The target is a DNA ligase ATP-dependent N-terminal domain-containing protein from an unclassified Mycobacterium.

Target sequence: MLLLDVATTSDDVGSTSSRLTKVAHIAELLTRAAPDAAVVAIVVSWLSGELRQRQIGVGWAALRSRPPAASHPSLTVAGVDAAFSDIGGVSGKGAQARRAALLGSLLAAATDAEQTFLVRLAAPLRPGCRPPSPRRQP

Starting minibinder sequence: GFRDILEELLEVFRRLAERNKDKRKLINAAAGFLRFMLRRRFGGDPDRAERIIRKIDAILDDYLKKGTDVDEFFDDLLEALDEEAA

Folding the sequences together gives this model.
Amino acid sequence: MLLLDVATTSDDVGSTSSRLTKVAHIAELLTRAAPDAAVVAIVVSWLSGELRQRQIGVGWAALRSRPPAASHPSLTVAGVDAAFSDIGGVSGKGAQARRAALLGSLLAAATDAEQTFLVRLAAPLRPGCRPPSPRRQP
Amino acid sequence: GFRDILEELLEVFRRLAERNKDKRKLINAAAGFLRFMLRRRFGGDPDRAERIIRKIDAILDDYLKKGTDVDEFFDDLLEALDEEAA
């Protein structure tokens, strides 16, 4: 299954207000992924806004630094999931630079729509982040 | 309504699990996505969402330990949703 299939479904779901139509888009995608249960599990996680790796240790600066997009889709769901594990597994001195380089290589292989999806998925998310100190907000 | 939407999604997962050797991955994925849908729908009533989610987690744990029938797992999920929708 191509990453583009997931990115397209995410865009289609986001562009409709009909909950029934959203479910139909998701059902079609999952049915196409179904020969491989591991791919289904990855896709479900990504549509929920989550990585199995939880976080891959990239910052916003690395996510803003987008290389030119590929003209043709080539990335697979399983291949991207493995790339996330590789990025998350980088440790030691210079780890941030190495993660940024690996992310850059991944993004360079992605089409424009896929880059947008990957950046949103890899972004540090903070729904539970602490609000500003008591002196700042009413 | 929302219950009908969840039923349709669970039927998709049931059909996938029937056709797939790795049923445990699909069962985990179904439970995870159902939790996600409930938290988004009932974010304004977290106590209600968490009650349903605790039932889902118990049903999943029972399946993973006992290896119950896939159809029974999905039927139990639908029953848990009906109890909270009442």
């Amino acid at each position: 299954m191509l990453l583009l299939d997931v990115a397209t479904t995410s865009d289609d779901v986001g562009s409709t207000s009909s909950r029934l139509t959203k479910v139909a888009h998701i059902a079609e995608l999952l049915t196409r992924a179904a020969p491989d249960a591991a791919v289904v599990a990855i896709v479900v996680s990504w549509l929920s806004g989550e990585l199995r790796q939880r976080q891959i240790g990239v910052g916003w600066a690395a996510l803003r630094s987008r290389p030119p997009a590929a003209s043709h889709p080539s990335l697979t769901v399983a291949g991207v999931d493995a790339a996330f594990s590789d990025i998350g597994g980088v440790s030691g001195k210079g780890a941030q630079a190495r993660r940024a380089a690996l992310l850059g290589s991944l993004l360079a292989a992605a089409t424009d729509a896929e880059q947008t999806f990957l950046v949103r998925l890899a972004a540090p998310l903070r729904p539970g982040c602490r609000p500003p100190s008591p002196r700042r907000q009413p | 309504g929302f219950r009908d939407i969840l039923e349709e999604l669970l039927e998709v997962f049931r059909r996938l699990a029937e056709r797939n050797k790795d049923k445990r991955k699909l069962i985990n994925a179904a439970a995870g996505f159902l939790r996600f849908m409930l938290r988004r729908r009932f974010g304004g009533d977290p106590d209600r969402a968490e009650r349903i989610i605790r039932k889902i987690d118990a049903i999943l744990d029972d399946y993973l330990k006992k290896g119950t029938d896939v159809d029974e797992f999905f039927d139990d999920l639908l029953e848990a949703l009906d109890e909270e929708a009442a």

All structures and binding effects described here were predicted by computer rather than measured.

## Variant 1: F13W

F13W, in the binder's first helix, lowered predicted affinity. The phenylalanine had rested against target L30 and V44, whereas the tryptophan variant could not be placed reliably on the target. The larger indole ring may have been too bulky for this hydrophobic patch.

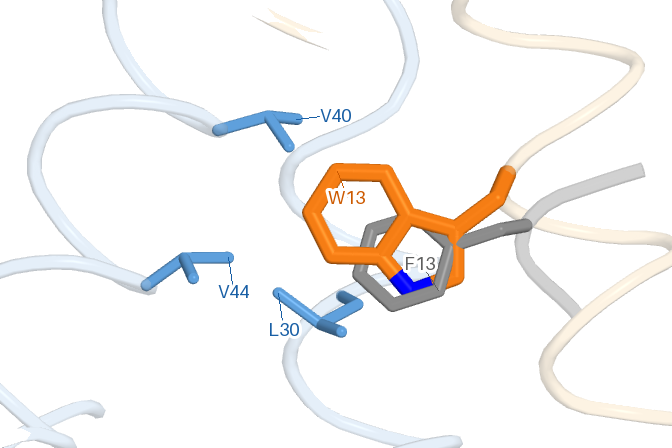
F13W beside target L30, V40 and V44, with the old side chain gray, the new one orange and the target's residues blue. These views use one predicted model apiece and draw its polar contacts as dashes; some don't hold up in repeat predictions, and the text doesn't count them.

## Variant 2: F13L and D22T

With F13L and D22T together, predicted affinity was lower. The binding geometry became uncertain, leaving in doubt both the contacts of F13 and that of the loop residue D22 with target A37. Leucine may have filled the hydrophobic patch less well, but the loop mutation could also have been responsible.

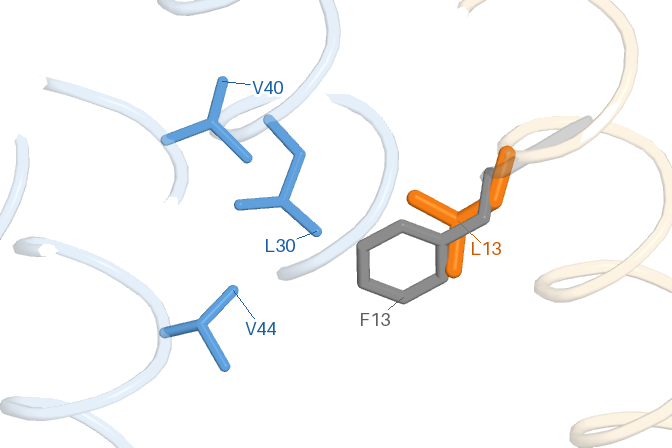
F13L near target L30, V40 and V44, with the variant laid onto the earlier design's pose.

## Variant 3: L16F

Predicted affinity fell with L16F. In the first helix, the leucine had lain against target L30 and A34; with phenylalanine, no dependable arrangement emerged. A rigid aromatic ring was probably hard to accommodate there.

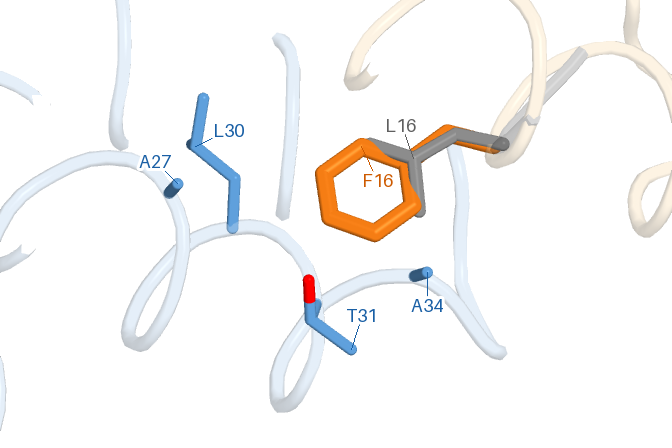
L16F near target A27, L30, T31 and A34, overlaid on the earlier design's pose.

## Variant 4: L16I

L16I gave much higher predicted affinity and became the running best. Isoleucine touched the same target residues, L30 and A34, so the contacts alone did not explain the gain. It has leucine's size but branches closer to the backbone, a shape that may have fitted this surface more snugly.

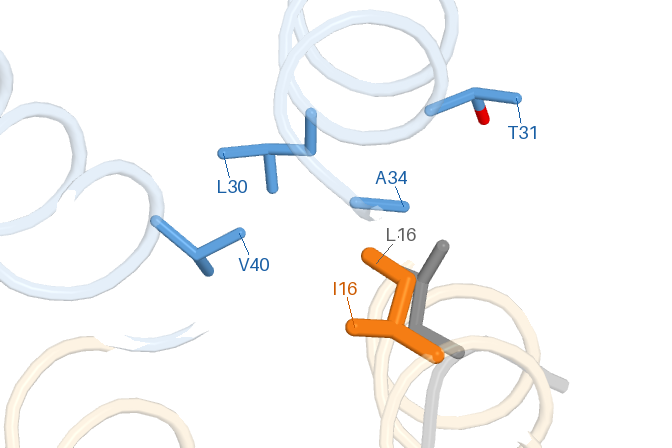
L16I among target L30, T31, A34 and V40.

## Variant 5: I5Y

I5Y, early in the first helix, left predicted affinity lower than that of the running best. Isoleucine had contacted target R19 and V23, while tyrosine kept only V23. A compact aliphatic side chain seemed to suit this spot better than a long ring with a polar tip.

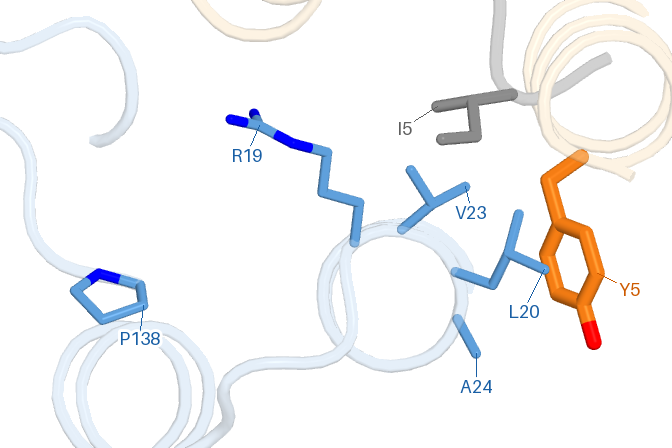
I5Y with target R19, L20, V23 and A24.

## Variant 6: E84N

After E84N, predicted affinity was about the same, and the mutation was not kept. Neither side chain at this position in the fourth helix made lasting contact with the target, which probably explained why removing the charge mattered little.

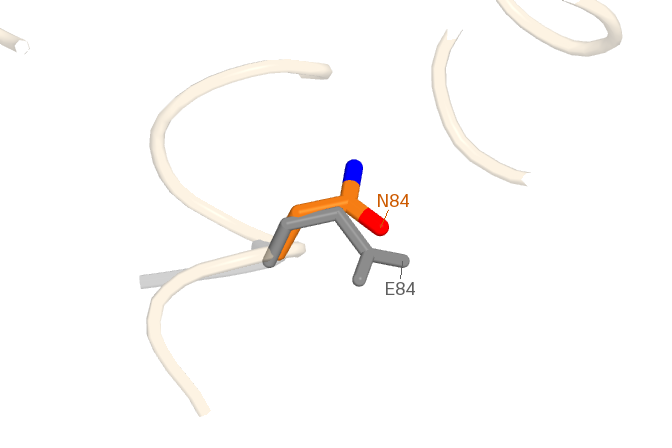
E84N, with no target residue close enough to be drawn.

## Variant 7: F36Y

Introducing F36Y into the second helix lowered predicted affinity. Phenylalanine had lain against target S48 and R135, but tyrosine retained only S48. The added hydroxyl may have shifted the ring or been poorly accommodated beside the target.

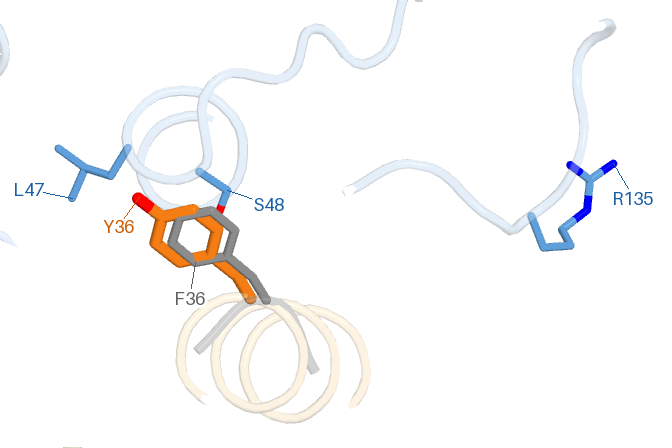
F36Y near target L47, S48 and R135.

## Variant 8: R19A and K25I

The binder mutations R19A and K25I raised predicted affinity, and both entered the running best. Binder position 19 had no persistent target contact before or after. In the second helix, K25 had touched target A37, A38 and A41, whereas I25 touched only A37, so the gain came despite fewer contacts. A nonpolar residue may have suited this alanine-rich surface, or alanine may have helped the first helix, but neither mutation was tested alone.

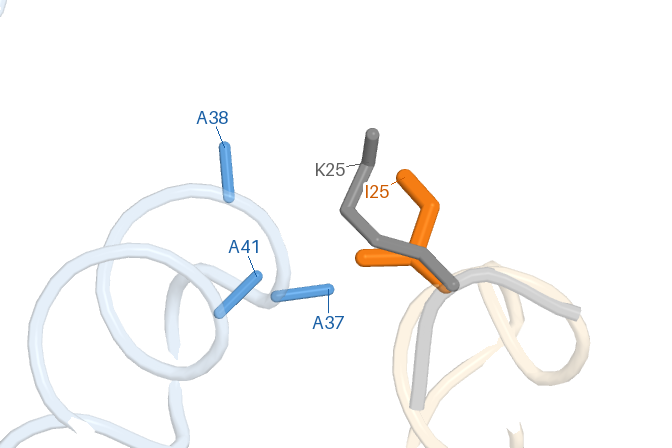
K25I facing target A37, A38 and A41.

## Variant 9: I5Y and F36Y

Combining I5Y and F36Y made predicted affinity much lower. This time Y5 kept both of the isoleucine's partners, target R19 and V23. F36 had touched target S48 and P138 in the running best, but Y36 held only S48, and binder A29 also lost its contact with target V44. Each tyrosine had been unfavorable alone, so both probably contributed.

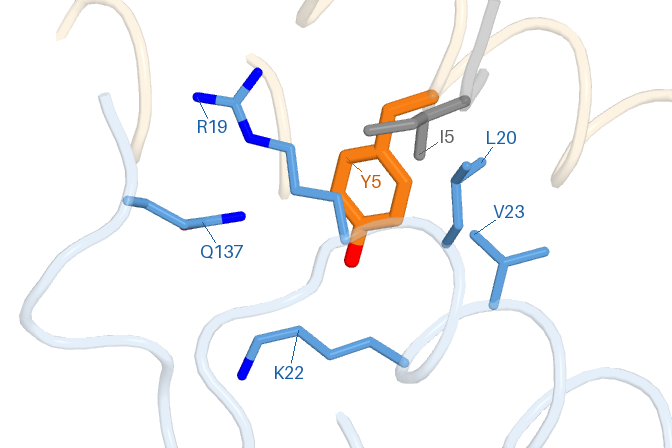
I5Y near target R19, L20, V23 and Q137.

## Variant 10: I5Y, L9F and L26Y

Predicted affinity dropped sharply with I5Y, L9F and L26Y, and the binder's placement became unreliable. Previously, I5 had met target R19 and V23, L9 had grazed target I26, and L26 in the second helix had covered target A37 and V40. Replacing these aliphatic residues with rings may have crowded the interface, though the blame could not be divided.

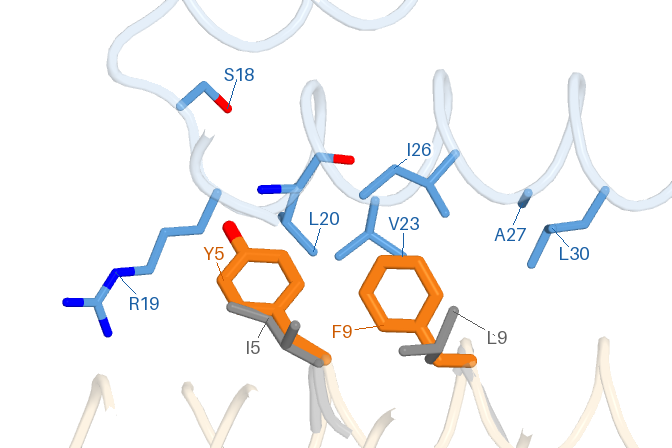
I5Y and L9F near target R19, V23, I26 and L30, superimposed on the earlier design's pose.

## Variant 11: E11R

E11R left predicted affinity essentially unchanged and was not carried forward. Neither side chain at this first-helix position engaged the target consistently. Binder R15 gained a hydrogen bond to target T31, but that brought no clear benefit.

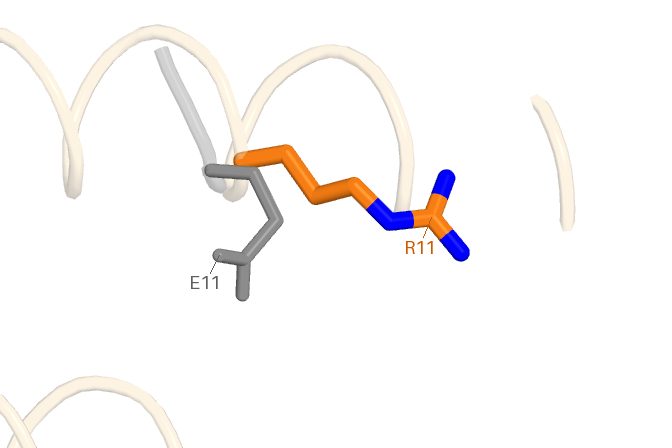
E11R, with no target residue near enough to be shown.

## Variant 12: I16V and F36H

The pair I16V and F36H produced much lower predicted affinity. No trustworthy binding arrangement remained to preserve the contacts of I16 with target L30 and A34, or of F36 with target S48 and P138. Valine is a carbon shorter than isoleucine and histidine is more polar than phenylalanine, so either could have weakened the packing.

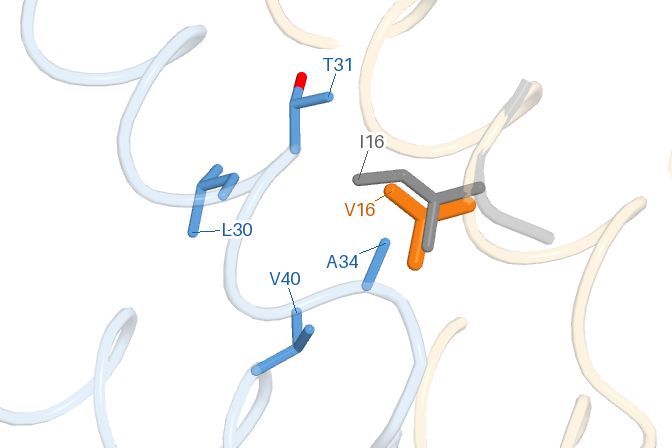
I16V beside target L30, T31, A34 and V40.

## Variant 13: R40K

With R40K, at the second helix, predicted affinity hardly moved, and the running best stayed as it was. Arginine had no regular partner on the target, while lysine lay against target R136. The new contact apparently added little, perhaps because it joined positively charged residues in a loop.

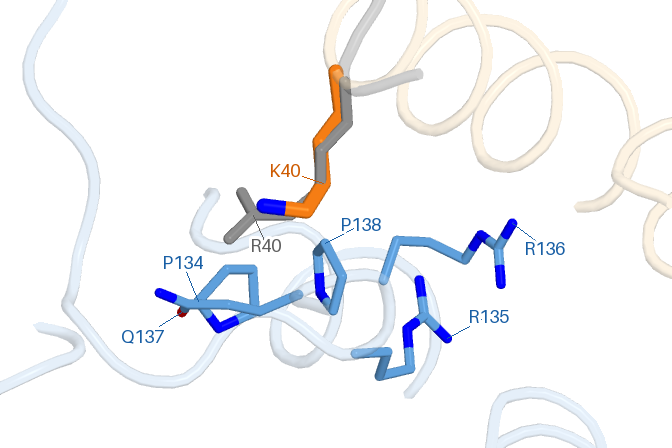
R40K alongside target residues P134 to P138.

## Variant 14: F33Q, F36G and R41Y

F33Q, F36G and R41Y, all in the second helix, lowered predicted affinity greatly. F33 had nestled against target I26, V44 and L47, F36 had touched target S48 and P138, and R41 had sat near the like-charged target R19. The variant could not be positioned with any certainty. Losing both phenyl rings probably outweighed any relief of charge repulsion.

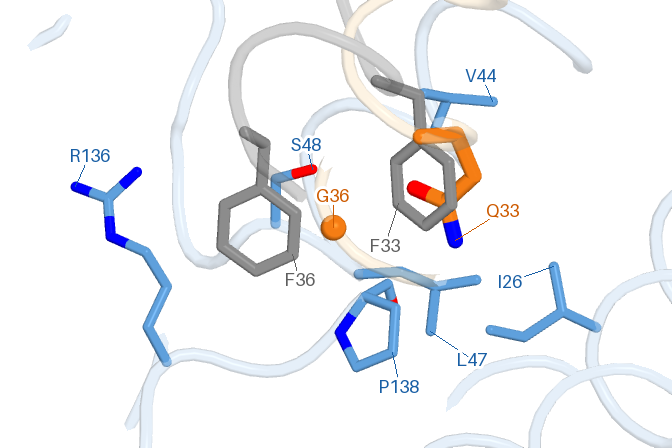
F33Q and F36G near target I26, V44, L47, S48 and P138.

## Variant 15: D22E, R40K and R41E

Predicted affinity was higher with D22E, R40K and R41E, and all three joined the running best. E22 kept the loop's contact with target A37, K40 reached target Q137 and P138, and binder I5 gained a contact with target L20. At position 41, a positive charge near target R19 gave way to a glutamate that formed a salt bridge with it. Turning repulsion into attraction was the likeliest explanation, especially as R40K alone had been neutral, but R41E was never isolated.

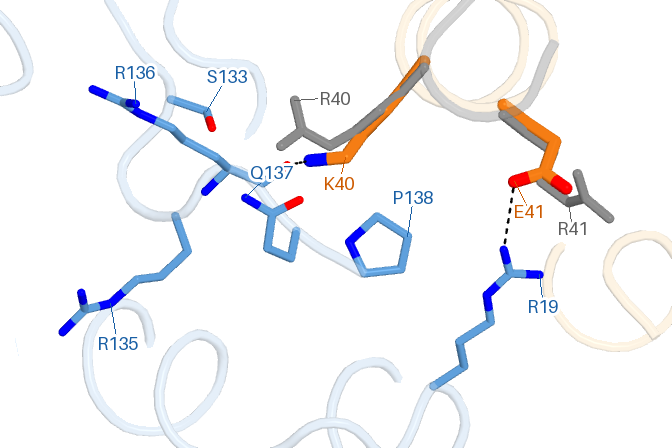
R40K and R41E with target R19, Q137 and P138.

## Variant 16: L9F, F13M and F33W

Together, L9F, F13M and F33W gave lower predicted affinity. Position 9 traded target V23 for L30 and V44, the former partners of F13, while M13 touched target V40 instead. W33 kept target V44 but lost L47. The hydrophobic contacts were thus reshuffled, apparently into a poorer fit.

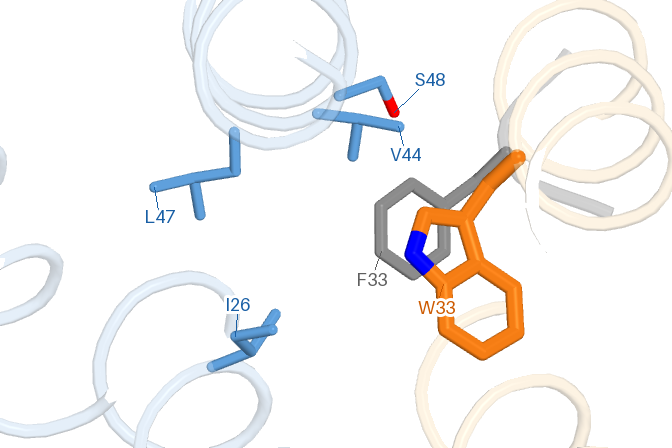
F33W near target I26, V44, L47 and S48.

## The final design

Variant 15 was the best overall, carrying L16I, R19A, D22E, K25I, R40K and R41E. Its predicted affinity was much higher than that of the starting design, and its interface was modelled with confidence.

Final sequence: GFRDILEELLEVFRRIAEANKEKRILINAAAGFLRFMLRKEFGGDPDRAERIIRKIDAILDDYLKKGTDVDEFFDDLLEALDEEAA

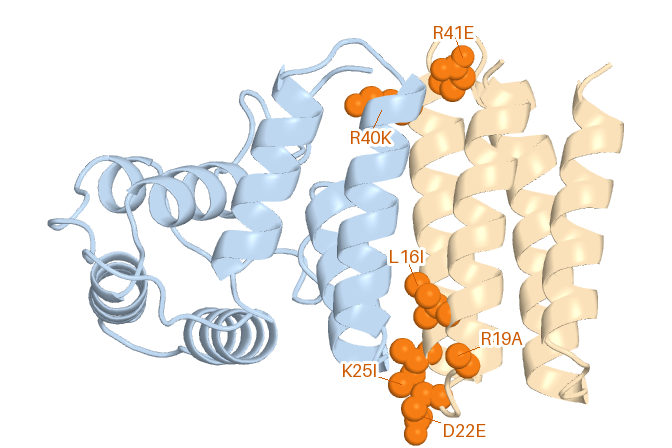
The final complex, with the target pale blue, the binder pale orange and the side chains that differ from the start as orange spheres.

The predictions favored a closely fitted hydrophobic face on the binder's first two helices. The clearest preference was for isoleucine at binder position 16, against target L30 and A34. Compact I5 suited target R19, L20 and V23, and phenylalanine was preferred at positions 13 (against target L30 and V44) and 36 (against target S48). Binder L9, L26 and F33 added nonpolar contacts, though they were changed only in combinations. Binder V12 and A29 also packed against the target, and N20 hydrogen-bonded to the backbone of target A34, but these three were never varied.

At the edges, the favored combinations placed nonpolar I25 beside target A37 and acidic E41 opposite target R19. The predictions argued against larger rings at binder positions 13 and 16, tyrosine at 5 or 36, removing F33 and F36 together, and probably a positive charge facing target R19.